# Side-chain preferences of a minibinder for an I42 family protease inhibitor

A tryptophan carried on a loop is the most distinctive residue of this site on the protease inhibitor I42 family protein from a Chloroflexota bacterium. The rest of the site consists of β-strands, further loops and a short helical turn, and a helical minibinder of 78 residues lies across it.

Target sequence: MRWVWLVLALLGLSWAGGCTTDNTPPALVLGPDDDQSEISLQVGQVLEVHLPANPTTGYTWLVKEGAPGPVVLVAEPGFTPEAQRLGAGGTLILRFRAVTPGETRVRLVYQRPWETGEPEEDFEFRVIVR

Starting binder sequence: QTIESLFLEFQSLANEFEANGLDEEYFLGMQDAFEKMNDRAEDVLESEDEEYRERFMKFHGYMWLKYIQASNEYYASQ

Modelled complex:
């Protein structure tokens, strides 16, 4: 009787995948040098894209292609200034989450959204979500 | 229009944008308010009032980040 309970408890423990300390990898970080790269994510994994930006210019990094899809933008963007003065540039942080298995090419463009013509910069990468 | 008033206007427009299904009129209002705040940057750089510069940086920084988020949401919905 009591040993049957112990066996069920052990089986239950072996069944408990996906706990709060599970195997979801830490956030993957891309920087400006990772343009044209290919990356792999697991479902639930966060991707941070760190890109140069200057808040005083009115320019924004916009997702042009590839999301929403296997990855989606999540959370508010972050910004880390290089200096504590107006006109200083810094690093914009865009966060994506892998939400479904699949492959996509994400393209970001640096432009003012209301202006036509060629973007000031672009950044792209291929992502494989497993 | 003061930077505080412009910031509050932007916040109100951002809330309405989200509440009304990413409505274009509210998005364009956010864009206009952000452009007006951004136009203040040169005058702020010339100001000797440190507290004024600090308030501007906080308001403008919030508006910039929120505008990026709203822009990406809006254009993804098109």
């Amino acid at each position: 009787m009591r040993w049957v309970w112990l066996v069920l408890a052990l089986l239950g423990l072996s069944w408990a995948g996906g706990c709060t300390t599970d195997n979801t990898p830490p956030a993957l970080v891309l920087g400006p040098d990772d343009d044209q790269s290919e990356i792999s994510l697991q479902v639930g994994q966060v991707l941070e894209v760190h890109l140069p930006a200057n808040p005083t210019t009115g320019y924004t990094w916009l997702v042009k292609e590839g999301a929403p899809g296997p990855v989606v933008l999540v959370a508010e963007p972050g910004f880390t200034p290089e200096a504590q003065r107006l006109g200083a540039g810094g690093t914009l942080i865009l966060r994506f989450r892998a939400v479904t298995p699949g492959e996509t090419r994400v393209r970001l463009v640096y432009q003012r959204p209301w202006e036509t013509g060629e973007p000031e910069e672009d950044f792209e990468f291929r992502v494989i979500v497993r | 229009q003061t930077i505080e008033s412009l910031f509050l206007e932007f916040q109100s427009l951002a809330n309405e944008f989200e509440a009304n299904g990413l409505d274009e009129e509210y998005f364009l209002g956010m864009q206009d308010a952000f452009e007006k705040m951004n136009d203040r940057a040169e005058d702020v750089l010339e100001s000797e009032d440190e507290e004024y510069r600090e308030r501007f940086m906080k308001f403008h920084g919030y508006m910039w980040l929120k505008y990026i988020q709203a822009s990406n949401e809006y254009y993804a919905s098109q």

All structures and effects on binding described here come from computation, and none has been measured. Each variant carries a single swap and is compared with the template, the best design up to that point.

## The central pocket and the Trp114 loop

Trp64His, in the binder's third helix, is predicted to be severely damaging, and the starting design remains the template. The tryptophan sits among target Ala53, Pro55, Phe79 and Leu92 and hydrogen-bonds to the backbone of Tyr59. With histidine, the complex cannot be modelled with confidence, so the new contacts are unknown. The smaller, more polar ring probably cannot fill this largely hydrophobic pocket.

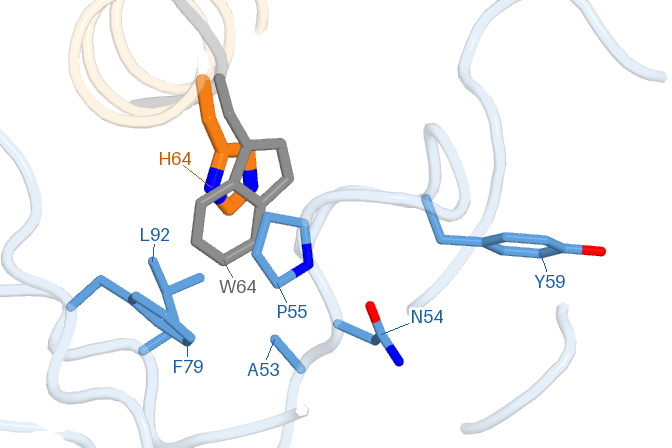
Trp64His laid onto the earlier design's pose, with the old side chain in gray, the new one in orange, and target residues including Pro55, Tyr59, Phe79 and Leu92 in blue. Each close-up shows one of several predicted models, with close polar atoms joined by dashes; the text follows the consensus of the predictions, so the two can differ.

Glu35Lys, in the second helix, scores above the starting design and becomes the template. Both side chains rest against target Trp114, and binder Gln31 gains a contact with target Pro113. Charge is a plausible cause: a lysine can interact favorably with an indole ring, and the target sequence just beyond Trp114 is rich in glutamate.

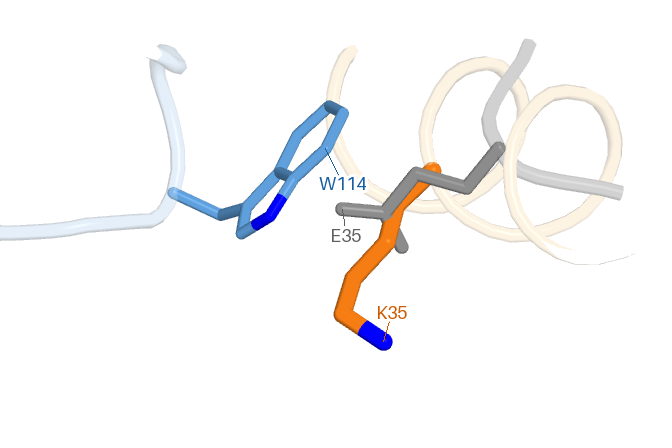
Glu35Lys beside target Trp114.

## The margins near Val63 and Leu86

Tyr75Arg is predicted to be tolerated, with no clear gain, and is not carried forward. The tyrosine, near the end of the third helix, has no consistent contact with the target. Arginine hydrogen-bonds to the backbone of target Val63 but also brings its positive charge close to target Lys64, and the two effects may cancel. Elsewhere, binder Leu45 picks up target Thr56.

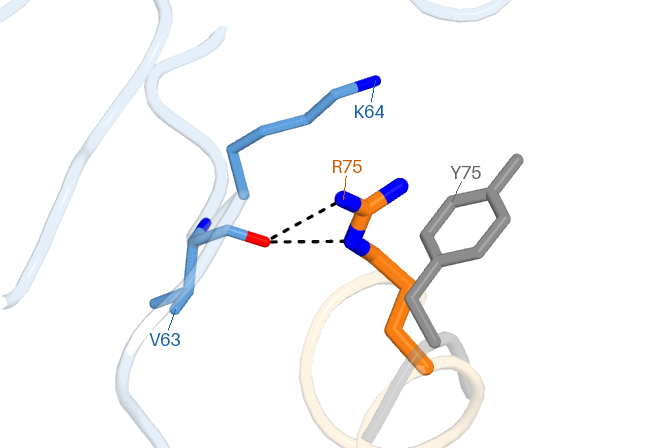
Arg75, replacing tyrosine, with target Val63 and Lys64.

Glu54Lys scores about level with the template, which is kept. The glutamate, early in the third helix, makes no lasting contact, and lysine only grazes target Leu86. Binder His60 gains a hydrogen bond to the backbone of target Pro55, without evident benefit. Position 54 seems too peripheral for its charge to matter.

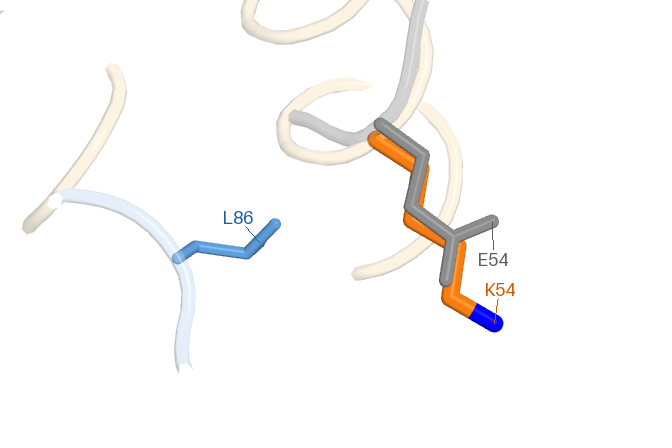
Glu54Lys near target Leu86.

The neighboring swap Arg53Met is also predicted to be neutral and is set aside. Unlike the arginine, methionine settles against target Leu86, and the hydrogen bond from binder His60 to the Pro55 backbone appears again. Binder Val44, Leu45, Phe56 and Met57 already surround Leu86 in the starting design, so another hydrophobic partner may have little left to cover.

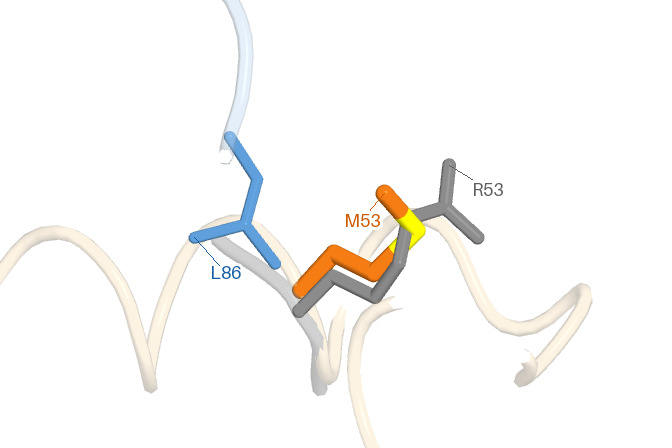
Met53, replacing arginine, with target Leu86.

## The strand face and its rim

Ile68Phe scores below the template and is dropped. Isoleucine, midway along the third helix, meets target Thr60, Pro77 and Leu92. Phenylalanine keeps Pro77 and Leu92, gives up Thr60, and reaches Trp61, Leu73 and Leu94, while binder Leu65 loses its contact with Pro77. The ring may be too bulky for the helix to seat well, despite its additional hydrophobic partners.

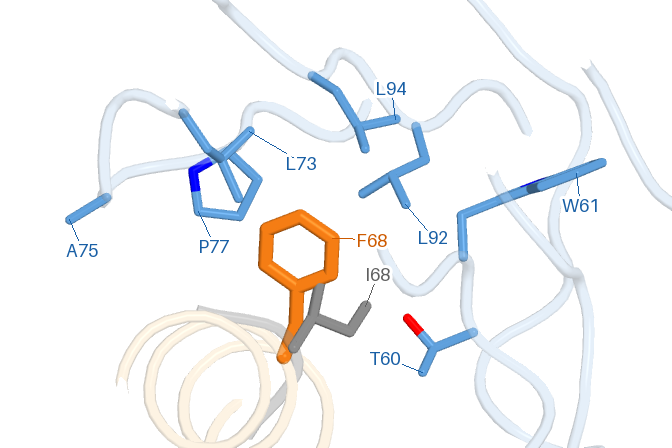
Ile68Phe among target Thr60, Trp61, Leu73, Pro77, Leu92 and Leu94.

Tyr67Phe is predicted to be strongly advantageous, and the new template carries it together with Lys35. Either ring lies against target Thr60 and Pro113, so the contacts do not explain the large gain. The side chains differ only by a hydroxyl group. One possibility is that the tyrosine hydroxyl is shielded from water without finding a hydrogen-bond partner, a cost that phenylalanine avoids.

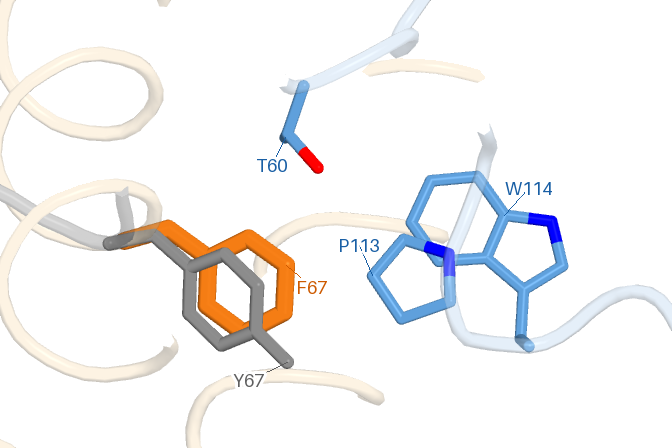
Tyr67Phe with target Thr60, Pro113 and Trp114.

With Leu65Val the design scores below the template, so leucine stays. The leucine contacts target Pro77, and valine contacts both Pro77 and Glu76. No partner is lost, which leaves the cause uncertain. Valine is shorter and less favorable in a helix, and either property could loosen the fit here.

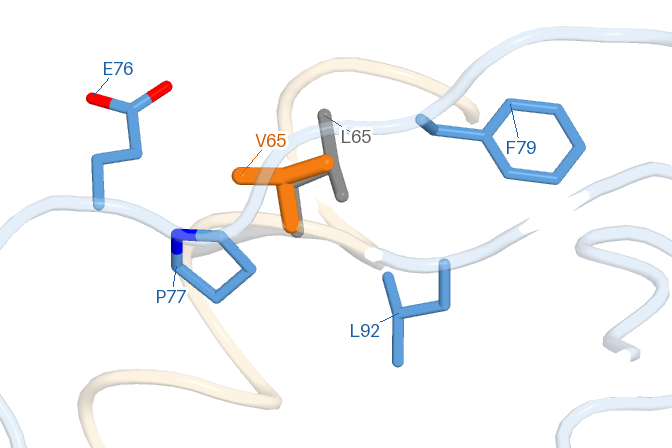
Leu65Val with target Glu76, Pro77, Phe79 and Leu92.

Ile68Val is predicted to be advantageous and joins Lys35 and Phe67 in the template. Valine retains the isoleucine's partners, target Thr60, Pro77 and Leu92, although binder Ala76 loses touch with target Pro68. Taken with the phenylalanine variant, this suggests a shallow space in which a compact hydrophobic side chain lets the helix sit more comfortably.

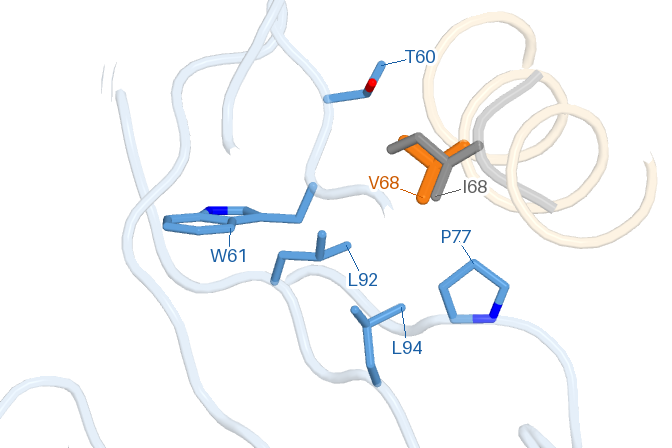
Ile68Val among target Thr60, Trp61, Pro77, Leu92 and Leu94.

Glu54Gln is predicted to be tolerated but brings no advantage, and the template is unchanged. Neither side chain engages the target consistently. Negative, positive and neutral residues have all performed alike here, as expected for a position that mostly faces solvent.

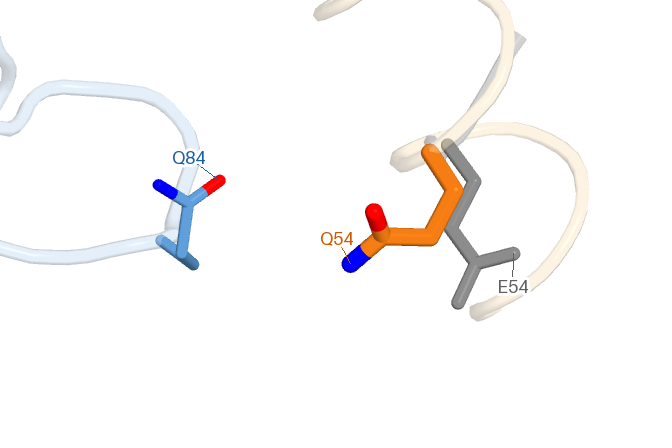
Glu54Gln with target Gln84.

Asn72Phe, toward the end of the third helix, is predicted to be damaging and is not retained. Asparagine hydrogen-bonds to the backbone of target Trp61 and Val63 and nestles against Leu62 and Leu73. Phenylalanine cannot make these bonds and instead contacts Val63, Leu73, Leu94, Phe96 and Leu108. The binder also shifts on the target: among other changes, its Phe34 leaves target Gly58 and its Leu45 moves from target Leu86 to Thr56. The new hydrophobic contacts apparently fail to make up for the asparagine's close polar fit.

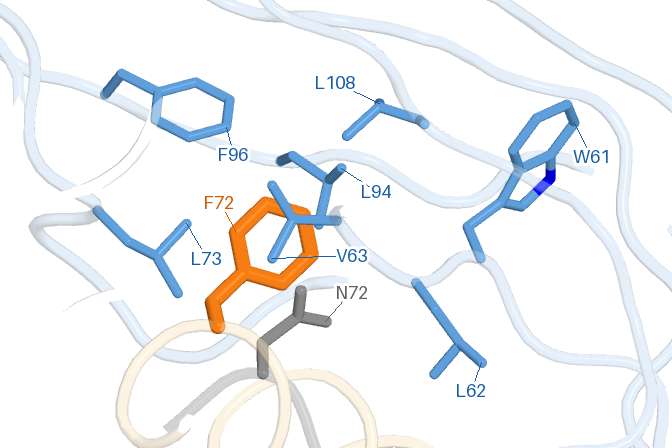
Asn72Phe with target Trp61, Leu62, Val63, Leu73, Leu94, Phe96 and Leu108.

Gln69Leu scores below the template, and glutamine is kept. Both residues lie against target Glu76 and Pro77, so the contacts offer no direct explanation. A polar amide may be a better neighbor than a hydrocarbon side chain for the charged Glu76.

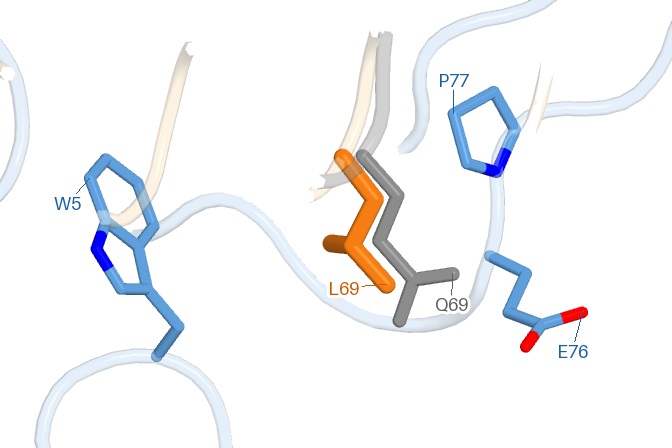
Gln69Leu with target Glu76 and Pro77 among the residues drawn.

## Polar positions across the interface

Asn38Thr, in the second helix, scores about the same as the template and is not adopted. In the template, asparagine only brushes the target stretch from Pro55 to Gly58, whereas threonine makes firmer contact with Gly58 and Trp114. Binder Met57 gains target Thr56, but Leu45 loses Leu86, His60 loses Pro55, and the salt bridge from binder Lys66 to target Glu76 disappears. The gains and losses may roughly balance.

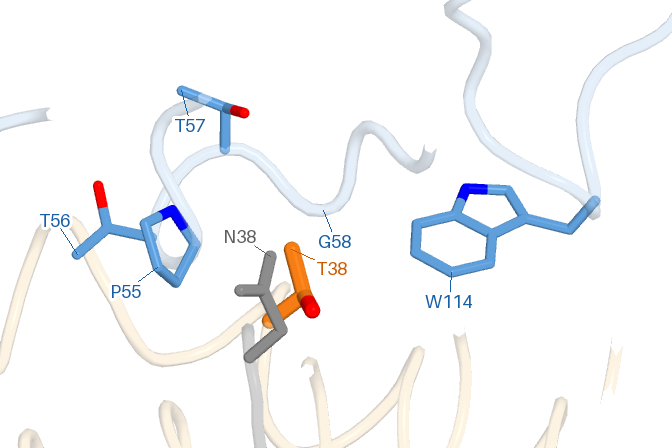
Asn38Thr with target Pro55, Thr56, Thr57, Gly58 and Trp114.

Asn72Gln is predicted to be severely damaging, and asparagine stays. Glutamine preserves the hydrogen bonds to the backbone of target Trp61 and Val63, keeps Leu62 and Leu73, and adds a packing contact with Val63. However, binder Phe67 loses target Thr60, while binder Ala76 regains target Pro68. The extra methylene may allow the same bonds only at the cost of strain or a poorer seat for the helix. Hydrogen bonds alone evidently do not secure a good fit.

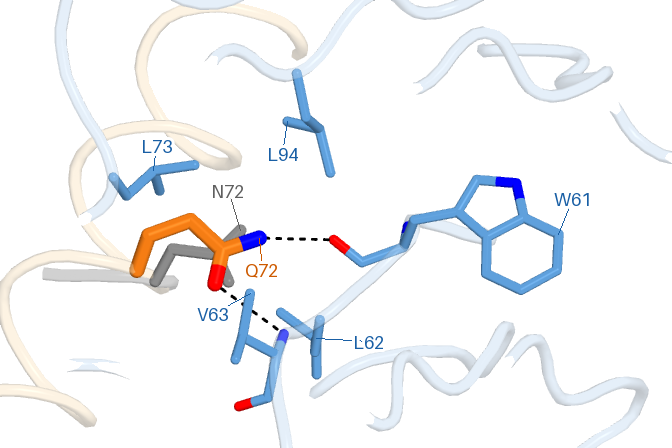
Asn72Gln with target Trp61, Leu62, Val63, Leu73 and Leu94.

Asn72Val likewise scores far below the template and is discarded. Valine touches target Val63 and Leu73 but cannot hydrogen-bond through its side chain. Binder Phe67 again loses target Thr60, and Phe34 loses Gly58. New interactions elsewhere, including a hydrogen bond from binder Trp64 to target Thr60, do not compensate. The variants at position 72 together suggest that it needs both an amide and the short reach of asparagine.

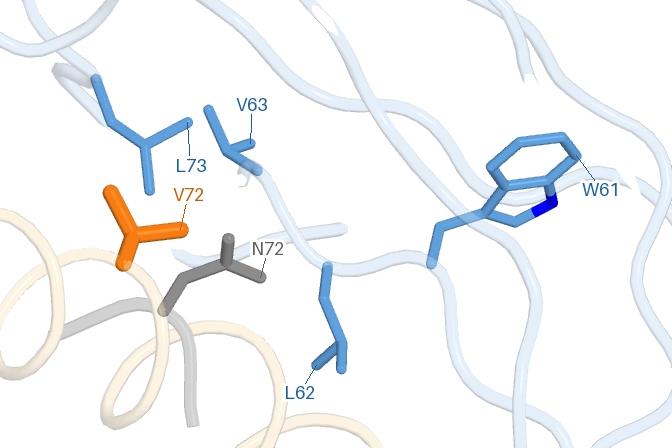
Asn72Val with target Trp61, Leu62, Val63 and Leu73.

Asn15Glu is predicted to be neutral and is left out of the template. The position lies in the first helix, where neither side chain makes sustained contact with the target, so the added charge is probably too distant to matter.

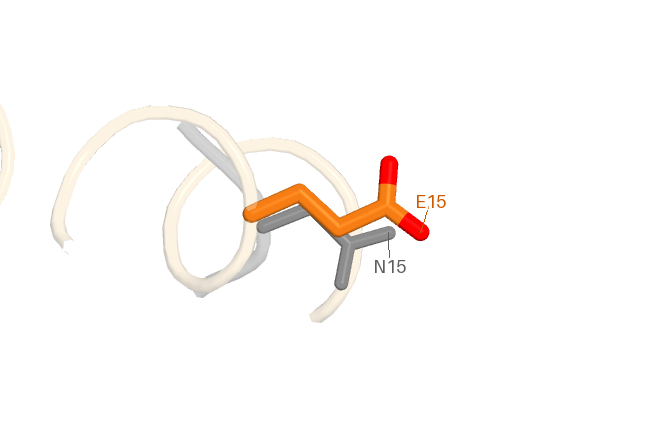
Asn15Glu, with no target residue close enough to be drawn.

Lys35Glu, which restores the starting residue, scores below the template, so lysine is retained. Contact with target Trp114 persists. Binder Gln69 gains target Ala75, and the salt bridge between binder Lys66 and target Glu76 is lost. The preference for lysine therefore holds with Phe67 and Val68 present, which supports a role for charge beside this loop.

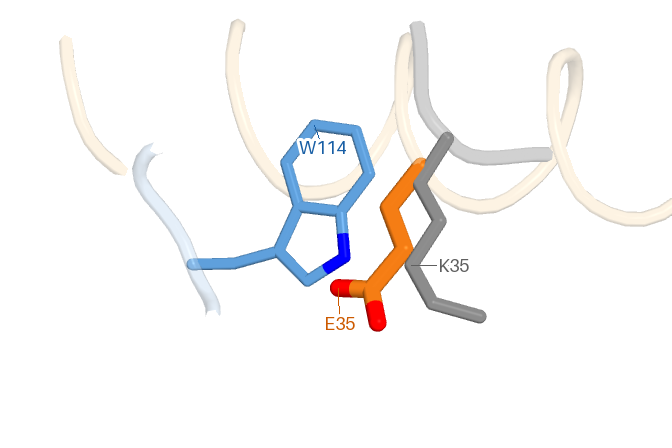
Lys35Glu beside target Trp114.

## What the target wants from a binder

The best design combines Glu35Lys, Tyr67Phe and Ile68Val. It scores far above the starting design, and its interface is modelled with confidence.

Final binder sequence: QTIESLFLEFQSLANEFEANGLDEEYFLGMQDAFKKMNDRAEDVLESEDEEYRERFMKFHGYMWLKFVQASNEYYASQ

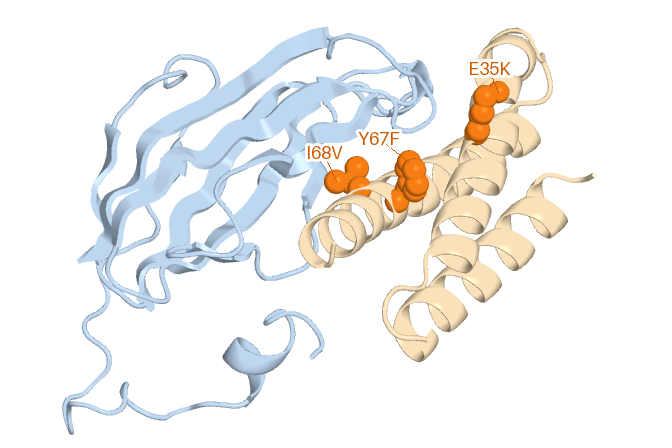
The whole final complex, with the target in pale blue, the binder in pale orange, and side chains that differ from the start as orange spheres.

The predictions favor an interface carried by the binder's third helix, with Trp64 and Asn72 as its apparent anchors. Position 64 suits a large aromatic residue that fills the pocket formed by target Ala53, Pro55, Phe79 and Leu92 and bonds to the Tyr59 backbone. Position 72 suits a short amide matched to the backbone of target Trp61 and Val63.

Between these anchors, the predictions favor phenylalanine at 67 against target Thr60, Pro113 and Trp114, a compact valine at 68, leucine at 65, and polar glutamine at 69 beside target Glu76. On the second helix, lysine at 35 is preferred next to target Trp114. Binder Val44, Leu45, Phe56 and Met57 form a hydrophobic patch around target Leu86, although no variant tests them directly. The swaps tried at 15, 38, 53, 54 and 75 make little predicted difference.

The predictions argue against histidine at 64, valine at 65, a hydroxyl on the ring at 67, added bulk at 68, leucine at 69, an acidic residue at 35, and a longer or nonpolar side chain at 72. On this surface they favor side chains of the right size and polarity over those that simply touch more of the target.